The target was a helix-turn-helix domain-containing protein from Burkholderiales, possibly a single domain of it, and the binder was a 126-residue nanobody.

Target sequence: MANGRRGRSKRDLSREPGGFVAMPWLVMDSTAYLNLSHTARSLLLELARQLRPDNNGQLLASRAHLLKRGWRSADVIDRAKRELLNSELIVETVKGHRPNKASWFAVTWRLLDHHPSYDAGVQSTFRRGAYSQIQNAALSPSDGPKSI

Starting nanobody: QVQLQESGGGLVQAGGSLRLSCAASGNLSHINVMGWYRQAPGKERELVASISEYGRTYYADSVKGRFTISRDNAKNTVYLQMNSLKPEDTAVYYCAASEAPSILAFIEGSGAKTYWGQGTQVTVSS

The two are predicted to dock like this:
């Protein structure tokens, strides 16, 4: 609950004013999270810091953004980003390309917020919980085009 | 358009091994997940294994520890190494490539554009 609630009548004096980053315990206890390097955990925190009520899917991990946040090495950023993508704690919602198009990301512990510019199929197929270990259910793909 | 070409199927004795390959070509810019399905006579098609663009994998319980999915991004090719084969593994094996943004989205299926190969027969004799 990073966006606060309208109508709070009293300031919570037990903590610093302003917002906070909400990292669910279920995420922090997941195998996906526990297998991350410390650097990838730091990048995940930077992505979560960007979250607002309506922008999951538009998060930035570009070098230009992260330099302002104290990151210095493109190789370090790239390795951390690949760890997060492998874990599926984040997904790419827009695949970028150099030099002029930044990738966009969503965290997978929240629902995807709507945006018209996502890559084809992302809006309709995104699943919250992608980072979790997938139970072996009788999951037949209902969308398979061939039957014999 | 995306084309998938399977190879590597055949006849093998129980306990043996095969390696399936799936070479993908065409416009792959939005393909995020690839995988293998199989269908035995009289049975529904089932997911065997999948792999994301970034290397996350999923295996059906029936093949865990025996099958390994891998990919070579430079060749746009996905492999299924099948070890300790059993007669129950006899099926037509199909490669799939999907625009789903995650393994979970692929497995749960709905709506993602998915491309299919023509299938390759694997027969495991006792």
């Amino acid at each position: 609950m990073a966006n606060g609630r309208r109508g709070r009548s009293k300031r919570d004096l037990s903590r610093e004013p302003g917002g906070f980053v909400a990292m669910p315990w279920l995420v922090m206890d997941s195998t996906a999270y526990l297998n991350l390097s410390h650097t990838a955990r730091s990048l995940l925190l930077e992505l979560a810091r960007q979250l607002r009520p309506d922008n999951n899917g538009q998060l930035l991990a570009s070098r230009a953004h992260l330099l302002k946040r104290g990151w210095r090495s493109a190789d370090v950023i790239d390795r951390a980003k690949r760890e997060l993508l492998n874990s599926e704690l984040i997904v790419e919602t827009v695949k970028g390309h150099r030099p002029n198009k930044a990738s966009w990301f969503a965290v997978t512990w929240r629902l995807l917020d709507h945006h018209p510019s996502y890559d084809a199929g992302v809006q309709s197929t995104f699943r919250r919980g992608a980072y979790s270990q997938i139970q072996n259910a009788a999951l037949s793909p209902s969308d398979g085009p061939k039957s014999i | 358009q995306v084309q998938l070409q399977e190879s590597g199927g055949g006849l093998v004795q129980a306990g043996g091994s095969l390696r399936l390959s799936c070479a993908a070509s065409g416009n792959l810019s939005h393909i995020n997940v690839m995988g293998w399905y199989r269908q035995a006579p009289g049975k529904e098609r089932e997911l065997v294994a999948s792999i994301s663009e970034y290397g996350r994998t999923y295996y059906a319980d029936s093949v865990k520890g025996r099958f390994t999915i891998s990919r070579d991004n430079a060749k746009n090719t996905v492999y299924l190494q099948m070890n300790s084969l059993k007669p129950e593994d006899t099926a037509v094996y199909y490669c799939a490539a999907s625009e789903a943004p995650s393994i979970l989205a692929f497995i749960e299926g709905s709506g993602a554009k998915t491309y299919w190969g023509q299938g390759t027969q694997v027969t495991v004799s006792s």

The site combined a helix around target Asn86, a strand around Glu92 and long loops toward the C-terminus. All three of the nanobody's binding loops (CDRs) reached it. Numbering runs sequentially along each chain, without an antibody scheme. Every structure and binding effect here was computed, and none was measured. Each variant was built on the current lead, initially the starting nanobody, and compared with it.

The first variant combined p.His30Ser, p.Ser52Ala and p.Ser110Ala, and its predicted effect on binding was strongly unfavorable. Binder His30 had rested against target Asp119, while both serines only grazed the target. No reliable pose emerged to show which swap mattered.

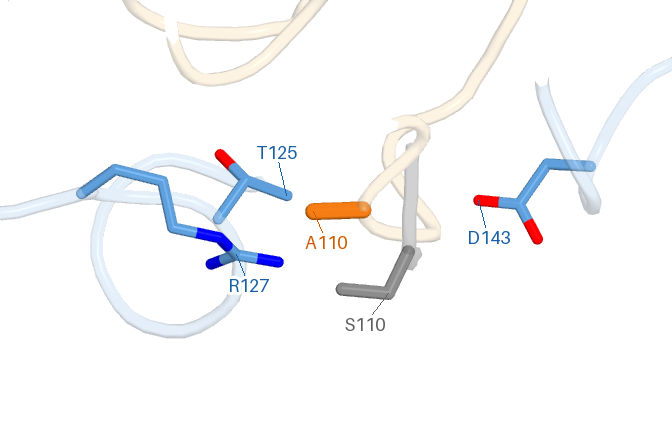
The p.Ser110Ala swap overlaid on the earlier pose near target Thr125 and Arg127, with the old side chain gray, the new orange and target residues blue. These views use one predicted model apiece and draw its polar contacts as dashes; the text follows the consensus of the predictions, so the two can differ.

With p.Gly55Asp and p.Gly111Pro, the complex was expected to be far less stable. The glycines had lightly touched target Asn86 and Thr125, respectively. Glycine permits backbone shapes that other residues resist, so the loops may have needed that freedom.

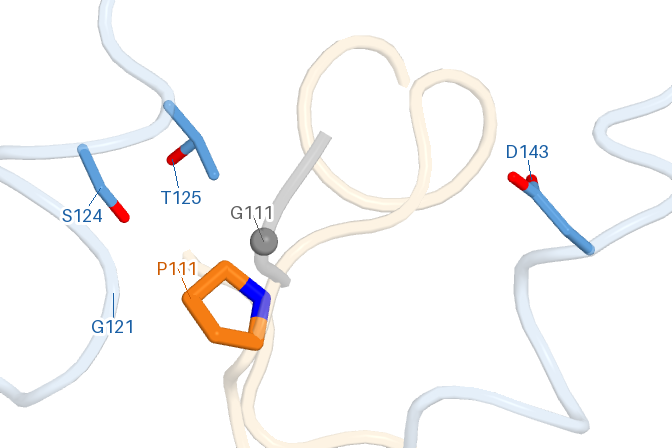
The p.Gly111Pro swap near target Ser124 and Thr125.

When p.Gly55Tyr and p.Arg56Tyr were applied, modelled binding weakened sharply. In CDR2, Arg56 had formed a salt bridge with target Glu88 and hydrogen bonds to the backbone of target Ser87, Ala130, Tyr131 and Ser132. An uncharged tyrosine could hardly reproduce that network, although its new neighbor may also have interfered.

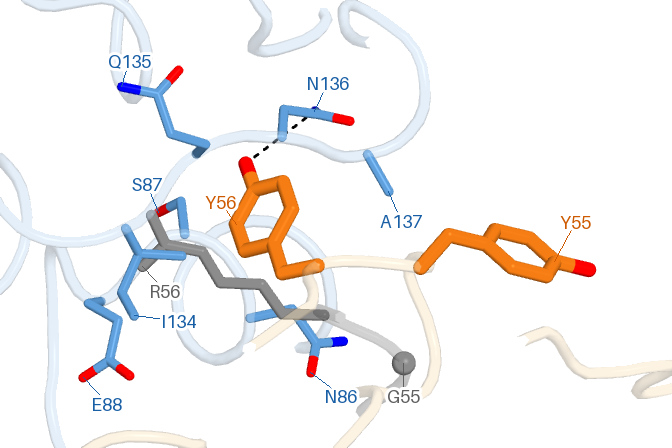
The p.Arg56Tyr and p.Gly55Tyr swaps near target Asn86, Glu88 and Ile134.

For p.Ala100Leu with p.Ser110Asp, the prediction was markedly unfavorable. Both original CDR3 residues had brushed target Thr125. Added bulk or charge might have fitted poorly there, but such faint contacts explained little.

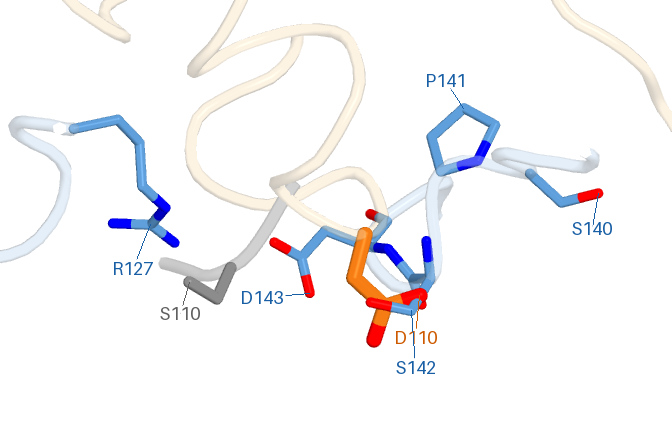
The p.Ser110Asp swap overlaid on the earlier pose near target Arg127 and Asp143.

Given p.Tyr54Trp, p.Ile103Leu and p.Ser110Thr, the computed complex was much less stable. Binder Tyr54 had packed against target Leu85 and Asn86 and hydrogen-bonded to Glu92, while binder Ile103 lay against target Glu88 and Ile134. Even these conservative swaps changed side-chain shape, perhaps spoiling a close fit.

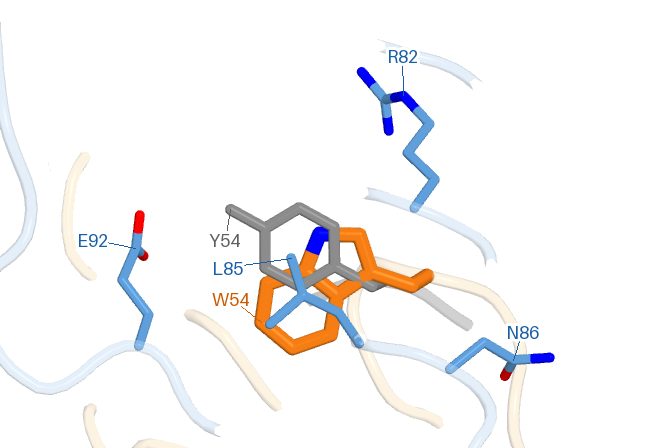
The p.Tyr54Trp swap near target Leu85, Asn86 and Glu92.

Applying just p.His30Ser and p.Ser52Ala greatly weakened predicted binding. The first variant's swap at 110 was therefore unnecessary for a large loss. Either histidine's packing against target Asp119 or the hydroxyl of binder Ser52 may have mattered.

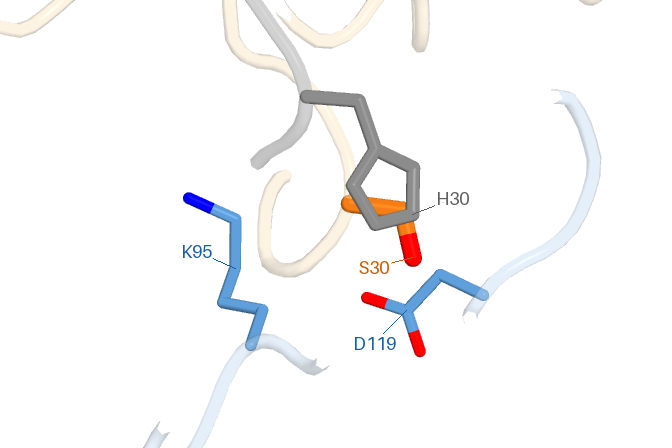
The p.His30Ser swap near target Lys95 and Asp119.

The modelled effect of p.Tyr54Phe, p.Arg56Ser and p.Gly109Leu was very unfavorable. Phenylalanine lacked the hydroxyl for bonding to target Glu92, and serine lacked arginine's reach and charge toward target Glu88. Binder Gly109 had made no lasting contact.

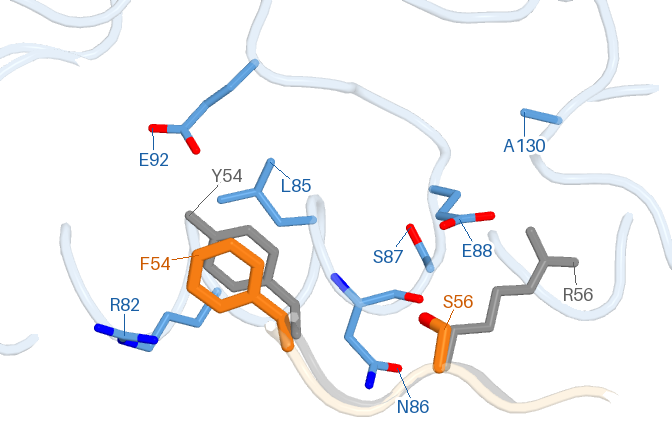
The p.Arg56Ser and p.Tyr54Phe swaps overlaid on the earlier pose near target Glu88 and Glu92.

With p.Tyr54Phe and p.Gly55Phe, the complex was predicted to be less stable. The binder shifted: Phe54 lay against target Arg82, Glu83 and Asn86, without tyrosine's bond to Glu92, and Phe55 found no steady partner. Binder Glu53 gained a salt bridge to target Arg82, but CDR1 lost contacts with target Lys95 and Asp119. The tyrosine hydroxyl may have helped position the binder.

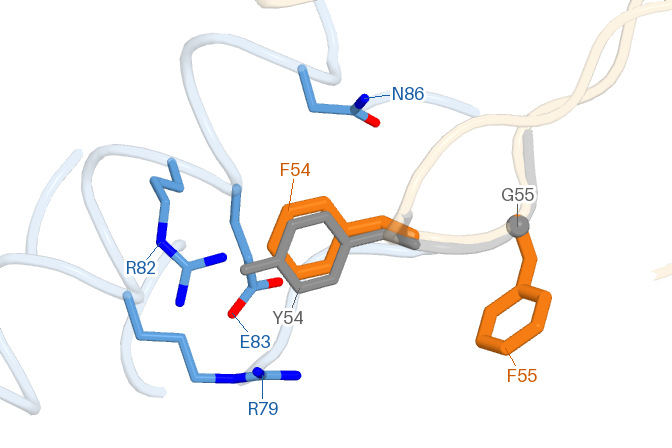
The p.Tyr54Phe and p.Gly55Phe swaps near target Arg82 and Asn86, with the old binder overlaid on the new pose.

When p.Ala105Trp, p.Ile107Tyr and p.Glu108Asn were introduced, expected binding fell steeply. Binder Ile107 had packed against target Ile134 and Leu139, and binder Glu108 had paired with target Arg127. Asparagine removed that charge, while two large rings may have crowded CDR3.

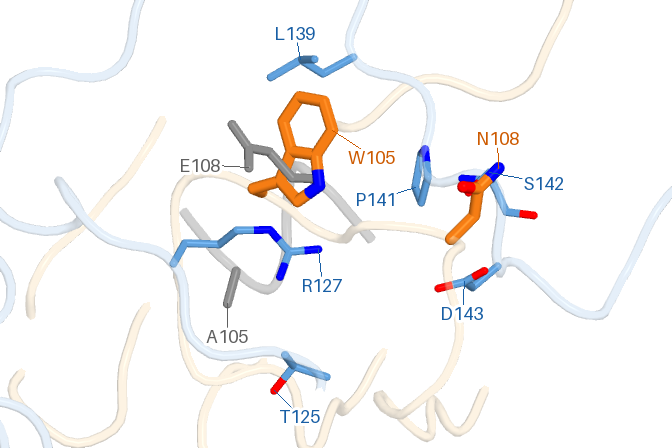
The p.Ala105Trp and p.Glu108Asn swaps overlaid on the earlier pose near target Thr125 and Arg127.

The forecast for p.Tyr54Asn with p.Ala105Tyr was strongly unfavorable. Asparagine offered no ring to lay against target Leu85, and tyrosine demanded more room where alanine had skimmed target Thr125 and Arg127. Either could have been responsible.

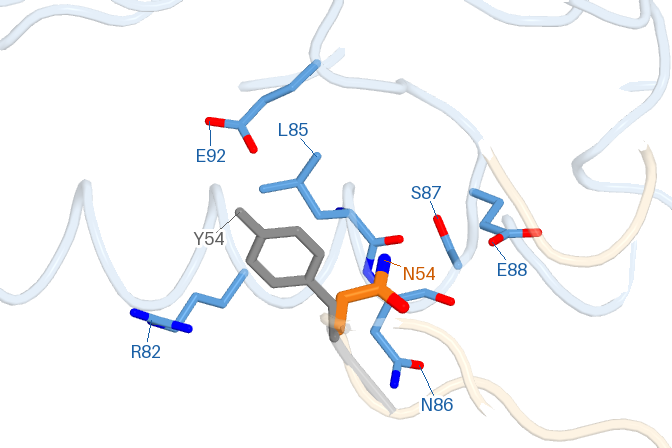
The p.Tyr54Asn swap overlaid on the earlier pose near target Leu85 and Glu92.

Carrying p.Ser29Gly and p.Ala112Val, the modelled complex was about as stable as before. Valine packed against target Thr125 as alanine had, and binder Ala105 joined it. Binder positions 29 and 32 lost their hydrogen bonds to target Lys95, suggesting that those were dispensable. The starting nanobody remained the current lead.

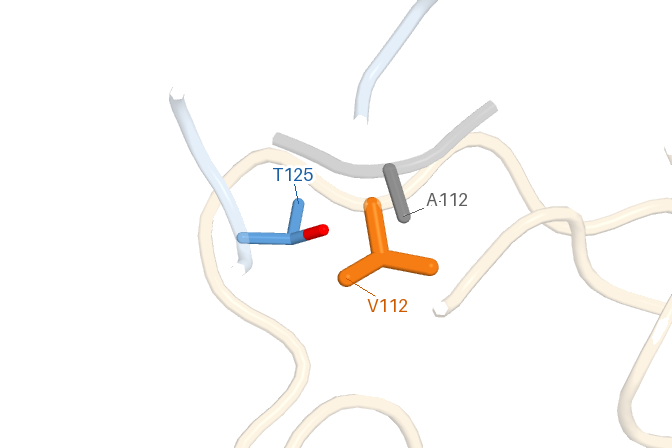
The p.Ala112Val swap beside target Thr125.

Once p.Glu53Tyr and p.Leu104Gly were applied, predicted binding weakened severely. Binder Glu53 had paired with target Lys95, though it also sat near the like-charged Glu92. Binder Leu104 had packed against target Arg127, Ala130 and Ile134. The swaps removed both the charge and that greasy side chain, leaving the cause uncertain.

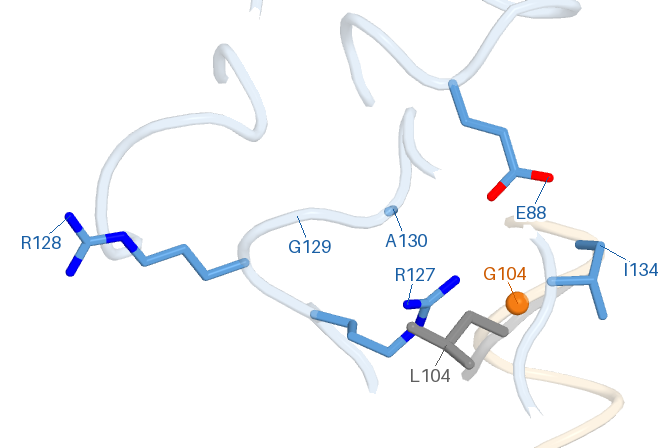
The p.Leu104Gly swap near target Arg127, Ala130 and Ile134.

The computed effect of p.Asn32Lys, p.Ile103Ala and p.Ser110Trp was heavily unfavorable. Lysine put a positive charge where asparagine had bonded to target Lys95, alanine shortened the side chain facing target Ile134, and tryptophan added bulk. Without a dependable pose, these remained only possible causes.

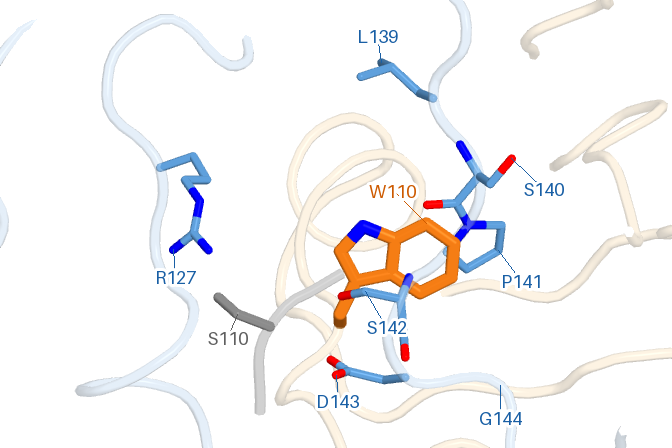
The p.Ser110Trp swap overlaid on the earlier pose near target Arg127 and Pro141.

With p.Ile31Asn, p.Ser102Leu and p.Leu104Gly, the complex was predicted to be more stable, and this variant became the current lead. Where Ser102 had made only glancing contact, leucine packed against target Glu88, Val91, Phe126 and Ala130, a largely nonpolar patch. The pose shifted, binder Asn31 hydrogen-bonded to target Asp119, and binder Gly55 gained a backbone bond to target Asn86. Gly104 gave up leucine's contacts, as it presumably had in the previous variant carrying it, but here the new packing may have compensated.

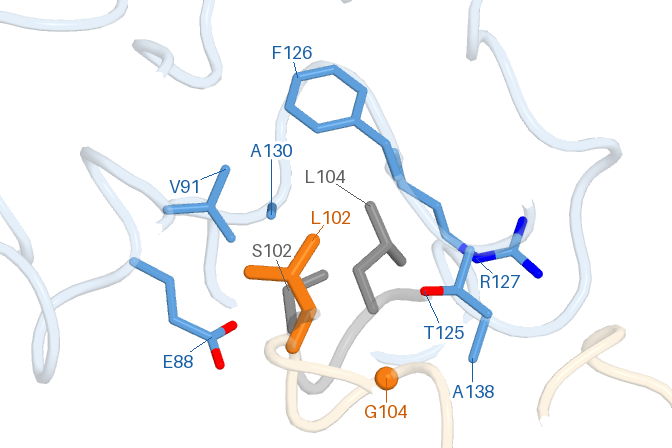
The p.Ser102Leu and p.Leu104Gly swaps near target Val91, Phe126 and Ala130.

When p.Ala100Thr and p.Leu102Phe were added, modelled binding strengthened, and both were carried forward. Threonine kept alanine's packing against target Thr125 and added a hydrogen bond to it. Phenylalanine lay against target Val91, Thr125, Phe126 and Ala130, plausibly filling the patch more fully than leucine. The gain came despite losing the bond from binder Asn31 to target Asp119 and the salt bridge from binder Glu53 to target Lys95.

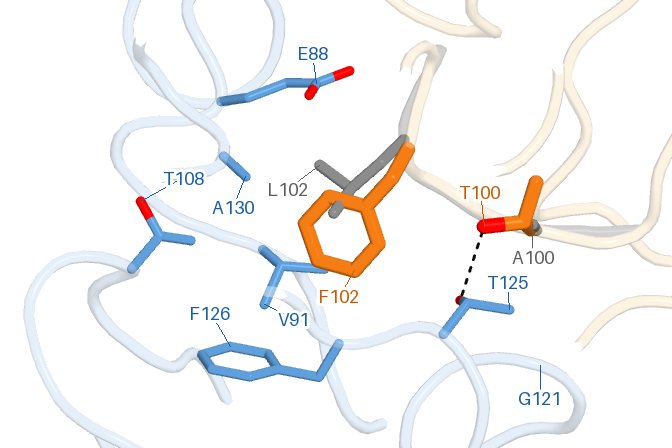
The p.Leu102Phe and p.Ala100Thr swaps near target Val91, Thr125 and Phe126.

For p.Ser52Thr, p.Thr100Ser and p.Phe102Gly, the expected effect was sharply unfavorable. Glycine removed the ring from the target's nonpolar patch, the likeliest cause. However, position 100 also lost a methyl group beside target Thr125, and position 52 gained one near target Glu88.

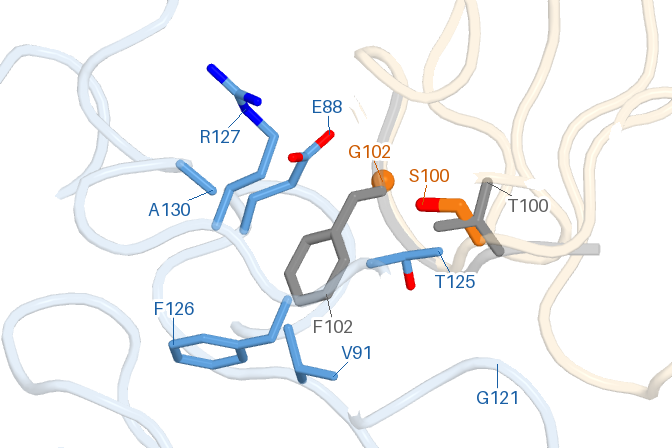
The p.Phe102Gly and p.Thr100Ser swaps near target Val91, Thr125 and Phe126.

With p.Ser29Pro and p.Glu53Arg, the computed complex was more stable, giving a new current lead. The contacts did not explain this: neither new residue touched the target steadily, and binder His30 lost its hold on target Asp119. Proline might have stiffened CDR1, or arginine might have suited the nearby acidic target Glu92.

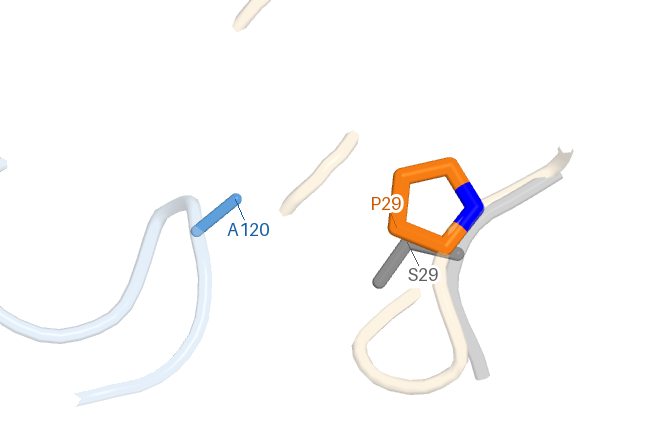
The p.Ser29Pro swap near target Ala120.

Applying p.Tyr54Arg, p.Phe102Ser and p.Ser110Tyr greatly weakened predicted binding, so the current lead stood. The swaps removed the rings lying against target Leu85 and Phe126, probably undermining both CDR2 and CDR3, and added bulk where serine had grazed target Thr125.

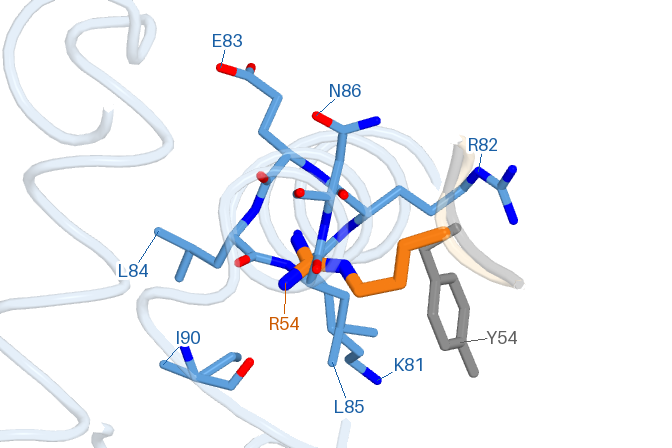
The p.Tyr54Arg swap overlaid on the earlier pose near target Arg82, Leu85 and Asn86.

The best design overall thus carried p.Ser29Pro, p.Ile31Asn, p.Glu53Arg, p.Ala100Thr, p.Ser102Phe and p.Leu104Gly. It was predicted to bind far better than the start, with a confidently modelled interface.

Final nanobody: QVQLQESGGGLVQAGGSLRLSCAASGNLPHNNVMGWYRQAPGKERELVASISRYGRTYYADSVKGRFTISRDNAKNTVYLQMNSLKPEDTAVYYCAASETPFIGAFIEGSGAKTYWGQGTQVTVSS

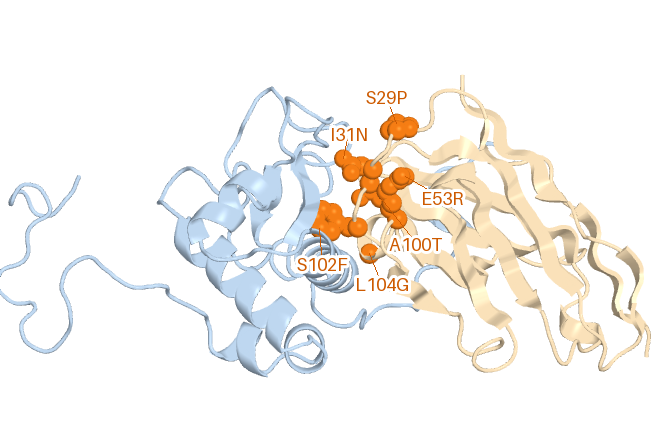
The whole final complex, with the target pale blue, the binder pale orange and side chains differing from the start as orange spheres.

The predictions favored a binder anchored through CDR2 and CDR3, although swaps always came in groups, leaving individual contributions inferred. In CDR2, they favored Tyr54 against target Leu85 and Asn86 with its hydroxyl toward Glu92, glycine at 55, and Arg56 pairing with target Glu88 and the nearby backbone. In CDR3, they favored a large hydrophobic side chain at 102, such as phenylalanine, over target Val91, Phe126 and Ala130, and a small hydrogen-bonding threonine at 100 beside target Thr125. Binder Ile103 and Ile107 were retained, as was the acidic Glu108 facing target Arg127. The predictions argued against replacing binder residues 54 to 56, shrinking 102, or putting large rings at 105 or 110, whereas hydrogen bonds and salt bridges to target Lys95 appeared expendable.